# Side-chain preferences of a nanobody against a Nostocales PAS domain S-box protein

A glutamine on one helix of the target, a PAS domain S-box protein from Nostocales, met two leucines and a backbone hydrogen bond from CDR2 of the starting nanobody. The site extended from there across a helical surface and onto a nearby loop. All structures and binding outcomes described here came from computation, and none was measured.

Target sequence: MCLELEPSQNILQSGQNQTLKSVKIDAKILQSLQLMLRGDRVAFVELIECYLTETPRLVQDISTAITTQDAQTLLNTAHQLKSSSASVGAIALAQLCKVLEAQGCSSKLENSLELISQLYQEYEQVKTALEKELAKEIP

Starting nanobody: EVQLVESGGGVVQPGGSLRLSCVASRITVSDEAMAWYRQTPGNQRDWLATILELGYLIYADSVKGRFTVSRDNAKNTVYLQMNSLRPEDTALYYCRDLLKDYWGQGTLVTVSS

Predicted structure:
Amino acid sequence: MCLELEPSQNILQSGQNQTLKSVKIDAKILQSLQLMLRGDRVAFVELIECYLTETPRLVQDISTAITTQDAQTLLNTAHQLKSSSASVGAIALAQLCKVLEAQGCSSKLENSLELISQLYQEYEQVKTALEKELAKEIP
Amino acid sequence: EVQLVESGGGVVQPGGSLRLSCVASRITVSDEAMAWYRQTPGNQRDWLATILELGYLIYADSVKGRFTVSRDNAKNTVYLQMNSLRPEDTALYYCRDLLKDYWGQGTLVTVSS
């Protein structure tokens, strides 16, 4: 059973001077998730595995929505992936989903084609980083 | 209207370096997702790198380790530092505001063989 955690509304805020960031997973958000689960390592592993299991489908659905010019599916699926990515600390992926969500709202989907490669690239980096976190939890 | 103006292109020998600039008007680059692309004749535009609102960086595998994106919020400018340039890096380079979907006119980089 996959959990869809509600992201903090302030997690994607902009307009502040920010240092440049190459990390793929925000450690503070991941720690907050572990605290919310009261240190239950099994629940933490299951939540991350659920995210990793469901996200390839969401990424593919976004890609298909762009190539078939399905603005509604793009909007809804990008919104879902944005929320789930923010919840696991994948903030760069969540921000990319915010861009994709805006593309679905504007109905300019042919301009979104180049974003597909960015989406797959960022997801692969997030997957690698989360798998490292799961490895820390193996007894 | 949003304008993005690229500059810094030119001719450089293989192994050389260039820094491209993208100066924005009517937007604040730190509030946007900004990206660099390049295009060779007869091909689609290739994505190179993105800098997101909160300063997160995403690089295409083809340029990771050689190209670096940065920005200067006081100058409202995004940079692409290109090192270890190769003849296959010869292209027209564009910056793009991903959220508002604006493109610059491009700056030409030529790496002579």

Residues were numbered sequentially along each chain, not by an antibody scheme. The glutamine was target Q95, and CDR2 also reached target K98 and the loop around L20 and K21. CDR3 lay against target A102, Q103, N111, E114 and L115, while the framework contacted E114, Q118 and Q121. Each variant was made from the best design so far, called the parent, and compared with it. All edits were in the binder.

## CDR2 between the target loop and helix

The first variant, T28D with L57K, was predicted to bind more weakly than the starting design. Binder position 28, in CDR1, had no lasting contact with the target before or after. Binder L57 had rested against target L20 and paired its backbone with K21, whereas K57 kept only a backbone hydrogen bond to target K24. The pose shifted, and binder G55 and Y56 also lost their contacts with K21. A positive charge may have been unwelcome beside the loop's two lysines, although the edits were not separated.

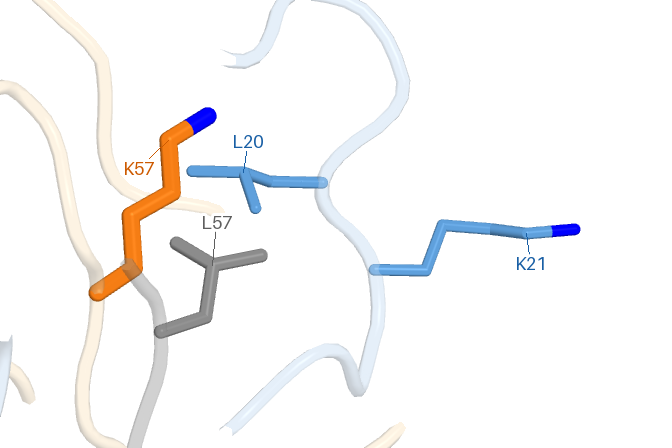
L57K beside target L20 and K21, with the old side chain in gray, the new one in orange and target residues in blue. In every panel, a dashed line is a polar contact in that particular model; the text counts only contacts that most of the models share.

Combining E53D with L57T gave a large predicted loss. In the parent, binder E53 formed a salt bridge with target K98, and L57 covered target L20. The variant had no reliably modelled position on the target, so its contacts were unknown. Aspartate keeps the charge but has a shorter reach, and threonine offers less nonpolar surface than leucine; either could have contributed.

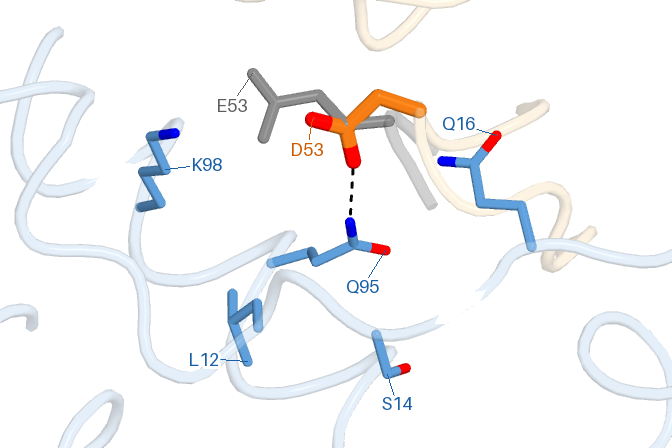
E53D with target K98, Q95, L12, S14 and Q16.

Predicted affinity also decreased sharply with E53L and L54S. Binder L54 had lain against target Q95 and hydrogen-bonded to it through the backbone. No dependable pose emerged, but leucine at 53 could not have formed the salt bridge to target K98, and serine at 54 offered little surface for packing.

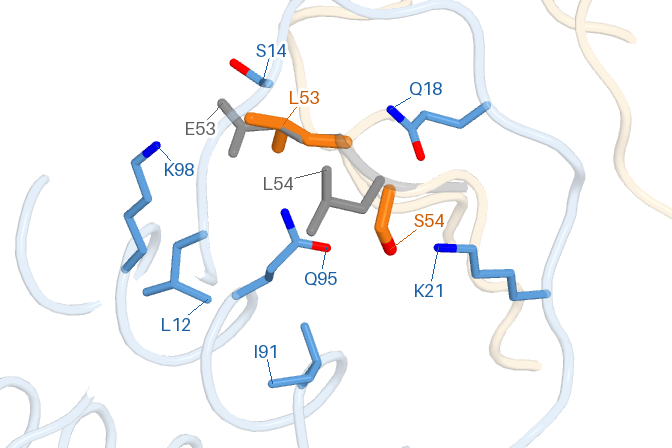
E53L and L54S, overlaid on the parent's pose, near target I91, Q95 and K98.

## CDR2 and CDR3 across the helical face

The variant carrying Y56Q and L98W had lower predicted affinity. Binder Y56 had spanned target K21, I91 and A92, while L98 in CDR3 touched target L115 and made a backbone hydrogen bond to Q103. The nanobody now adopted a different pose, with Q56 against target T67 and L113 and W98 against target Y120. Removing the ring between loop and helix, adding bulk in CDR3, or both may have disfavored the original arrangement.

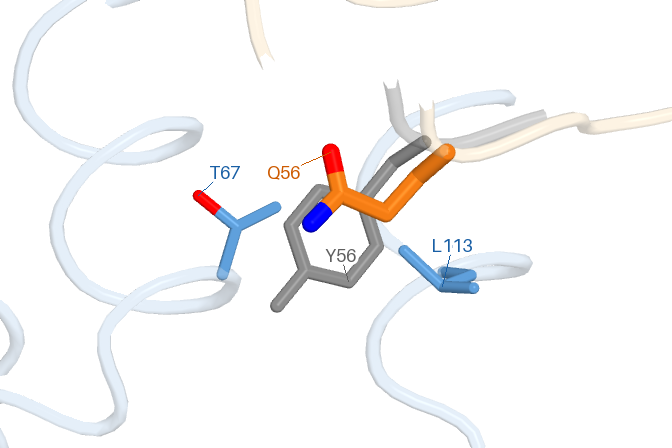
Y56Q near target T67 and L113, with the parent overlaid on the new pose.

E53T alone was predicted to destabilize the complex. It removed the acidic partner of target K98, and the nanobody could no longer be placed with confidence. As a single edit, it showed that position 53 mattered in its own right, probably because a short, neutral side chain could not replace the charge pair.

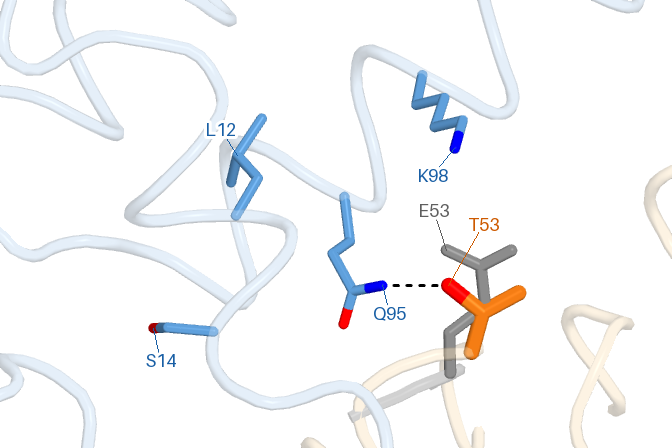
E53T with target K98, Q95, L12 and S14.

L52I, also made alone, was predicted to bind much more weakly. Binder L52 had sat against target A92 and Q95, while the placement of the variant was uncertain. Leucine and isoleucine share their size and nonpolar character, so shape was the likely cause: branching next to the backbone may have crowded CDR2 or misdirected the side chain.

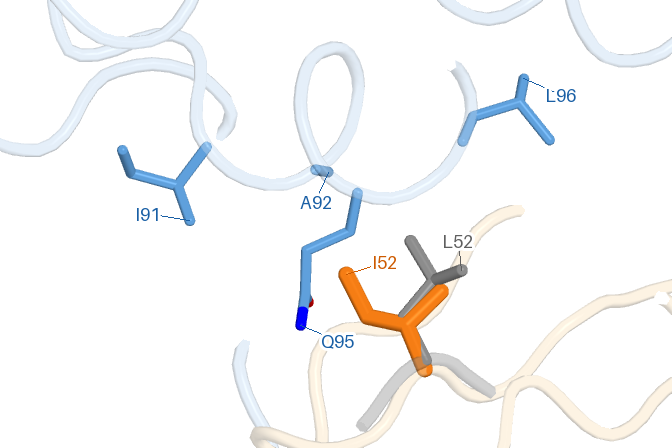
L52I, overlaid on the parent's pose, beside target I91, A92, Q95 and L96.

A large predicted loss followed L54P with Y59F. Both original residues had made backbone hydrogen bonds, binder L54 to target Q95 and binder Y59 to target Q121, and the variant lacked a trustworthy pose. Phenylalanine removed only a hydroxyl that the Q121 bond did not use. Proline, which restricts the backbone and has no amide hydrogen, was the more plausible cause, though it was not tested alone.

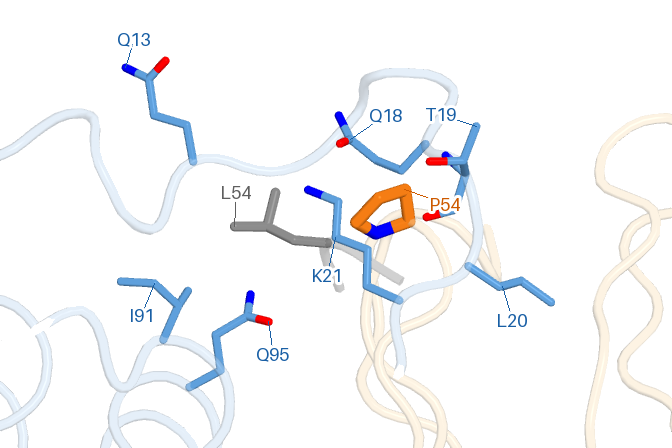
L54P, overlaid on the parent's pose, near target Q13, L20, K21, I91 and Q95.

With D31P and E53A, predicted affinity decreased. Binder D31 in CDR1 had made no persistent target contact, whereas alanine at 53 removed the charge that paired with target K98. The binding geometry was unresolved. The result agreed with the other replacements of E53, although proline might also have altered CDR1.

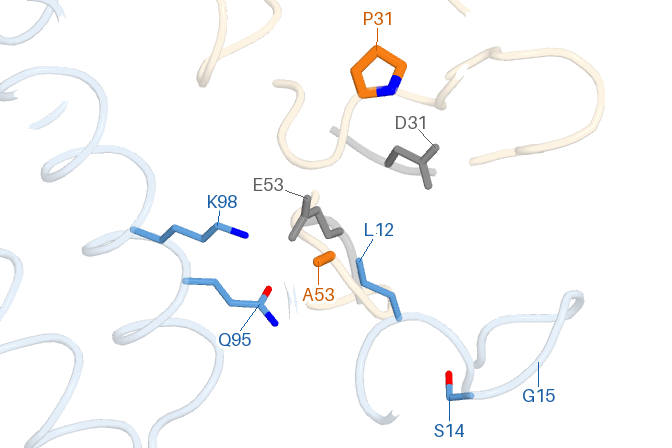
E53A and D31P, with target residues including Q95 and K98.

The pair T50L and L52A was predicted to destabilize the complex severely, and no convincing pose was found. Leucine at 50 lacked the hydroxyl with which binder T50 had bonded to target Q118. Alanine at 52 removed most of the side chain that had met target A92 and Q95. The share of each edit was unknown, and the starting design remained the parent.

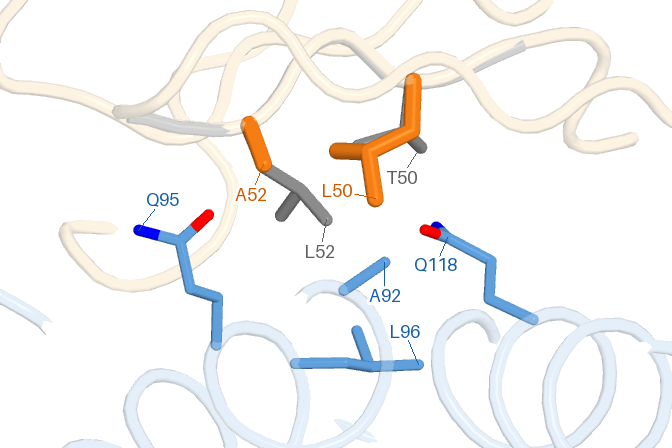
T50L and L52A, overlaid on the parent's pose, with target A92, Q95, L96 and Q118.

L52F alone was predicted to bind more tightly, and this variant became the parent. Binder F52 kept the contacts with target A92 and Q95 and added L96. Elsewhere, binder L54 gained a contact with target Q13, while L57 lost its contact with target L20. Together with the isoleucine and alanine variants, this suggested that the helix favored a large nonpolar side chain with no branch next to the backbone.

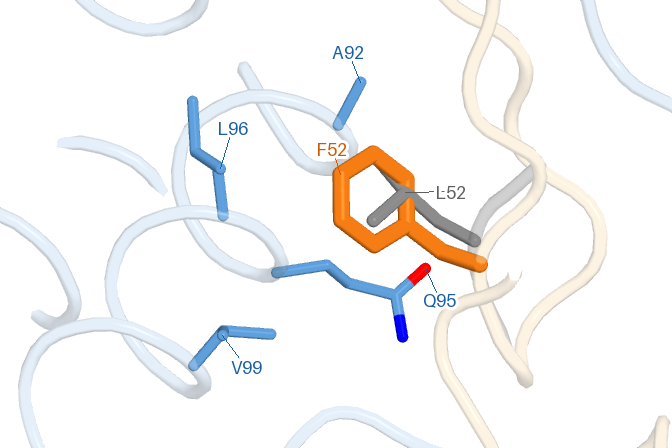
L52F beside target A92, Q95, L96 and V99.

On the new parent, L98P produced a predicted loss. Binder L98 had contacted target L115 and bonded through its backbone to Q103, but P98 only grazed target V99 and Q103. The hydrogen bond from binder T50 to target Q118 also disappeared. Proline's compact ring and constrained backbone probably kept CDR3 from seating as before.

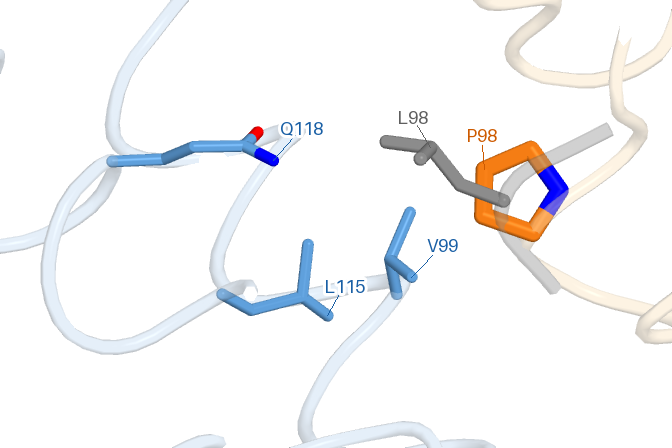
L98P with target V99, L115 and Q118.

## CDR2 along target L20 to S22

Predicted affinity was far lower with G55F and L57S. Binder G55 and L57 had each made a backbone-to-backbone hydrogen bond with target K21, and the variant could not be positioned reliably. Glycine allows tight turns and close backbone approach, which a phenyl ring may have prevented. Serine also reduced the nonpolar surface at 57, so neither edit could be singled out.

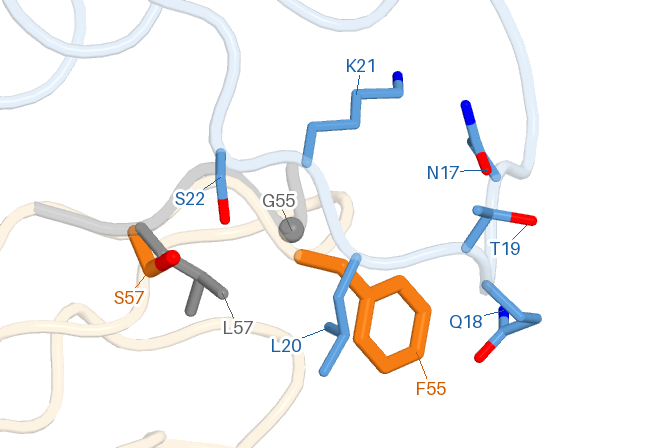
G55F and L57S, overlaid on the parent's pose, along target N17 to S22.

Predicted affinity increased with L54E and L57W, and both edits were carried forward. Binder E54 still touched target Q95, but gave up the backbone hydrogen bond to it and leucine's contacts with target L12 and Q13. Binder W57 retained the backbone pairing with target K21, added a further hydrogen bond to that backbone, and lay across L20, K21 and S22. Binder F52, Y56 and I58 gained contacts with target V99, Q95 and A92, respectively. The broad indole ring, which can also donate a hydrogen bond, appeared suited to the loop, but the gain belonged to the pair.

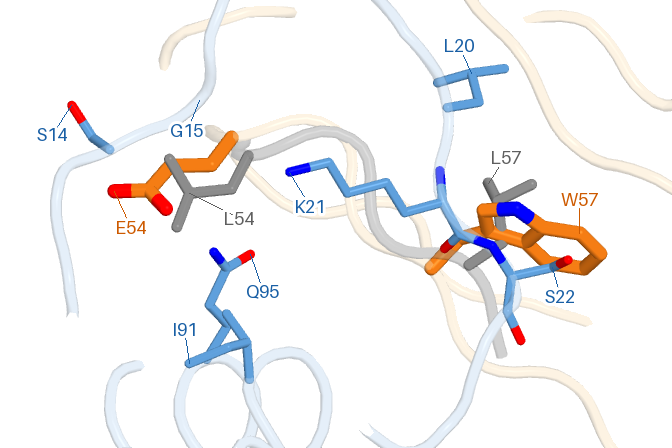
L54E and L57W with target L20, K21, S22, I91 and Q95.

## The target loop and the CDR3 edge near target A102

The variant with W57T and L99Y was predicted to bind far more weakly. Binder T57 kept both hydrogen bonds to target K21 but lost all of tryptophan's packing on the loop. Binder L99 had touched target A102 and Q103, and Y99 met K98, V99 and A102 instead. The pose shifted, breaking the bonds from binder Y37 and T50 to target Q118 and the contact of binder W47 with target Q121. Hydrogen bonds to the loop were apparently not enough to hold this variant in the parent's position.

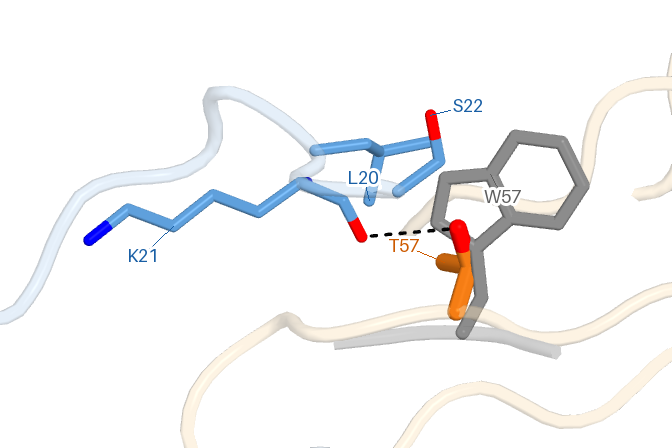
W57T beside target L20, K21 and S22.

L99Y with D101S was predicted to stabilize the complex, and both edits were kept. Binder Y99 preserved leucine's contact with target A102 and exchanged Q103 for V99, plausibly giving its ring a more nonpolar surface to rest on. Binder S101 touched and hydrogen-bonded to target N111 just as aspartate had, so the contacts did not explain any effect of that edit. Binder W57 gained a hydrogen bond to the backbone of target L20. Because Y99 was accommodated here, W57T was the likelier source of the preceding loss.

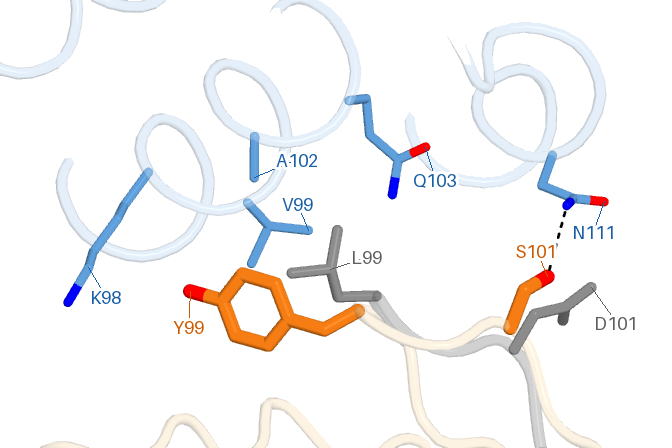
L99Y and D101S with target K98, V99, A102, Q103 and N111.

## The whole interface

This last variant was the best design, carrying L52F, L54E, L57W, L99Y and D101S. Its predicted affinity was far higher than that of the starting nanobody, and its interface was modelled with confidence.

Final nanobody: EVQLVESGGGVVQPGGSLRLSCVASRITVSDEAMAWYRQTPGNQRDWLATIFEEGYWIYADSVKGRFTVSRDNAKNTVYLQMNSLRPEDTALYYCRDLYKSYWGQGTLVTVSS

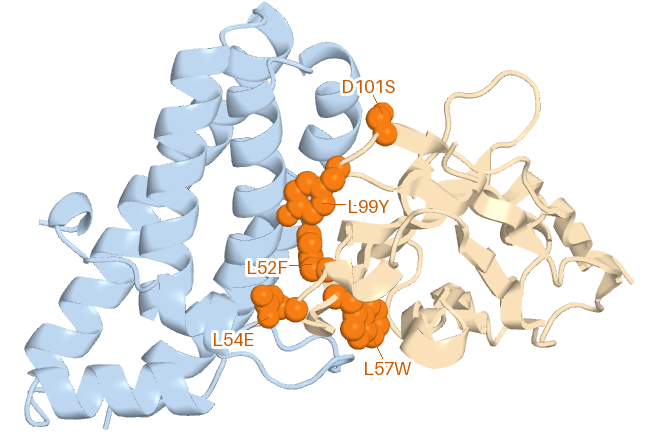
The final complex, with the target in pale blue, the binder in pale orange and side chains that differ from the start as orange spheres.

The predictions favored a binder with aromatic side chains on both the helix and the loop. Phenylalanine at binder position 52, against target Q95, L96 and V99, had the clearest support because it was tested alone. Tryptophan at 57, along the target loop, and tyrosine at 99, over target V99 and A102, were each favored as part of a pair. Glutamate at 53 was preferred opposite target K98, and leucine at 98 against target L115. Glutamate was accepted at 54 and serine at 101.

The favored design also kept binder G55 and Y56, hydrogen bonds from binder Y37 and T50 to target Q118, and a salt bridge from binder R96 to target E114, although none of these was probed alone. The predictions argued against shortening or neutralizing E53, placing isoleucine at 52, or putting proline at 98. On the less direct evidence of paired edits, they also disfavored alanine at 52, proline at 54, bulk at 55, and small polar or positively charged side chains at 57.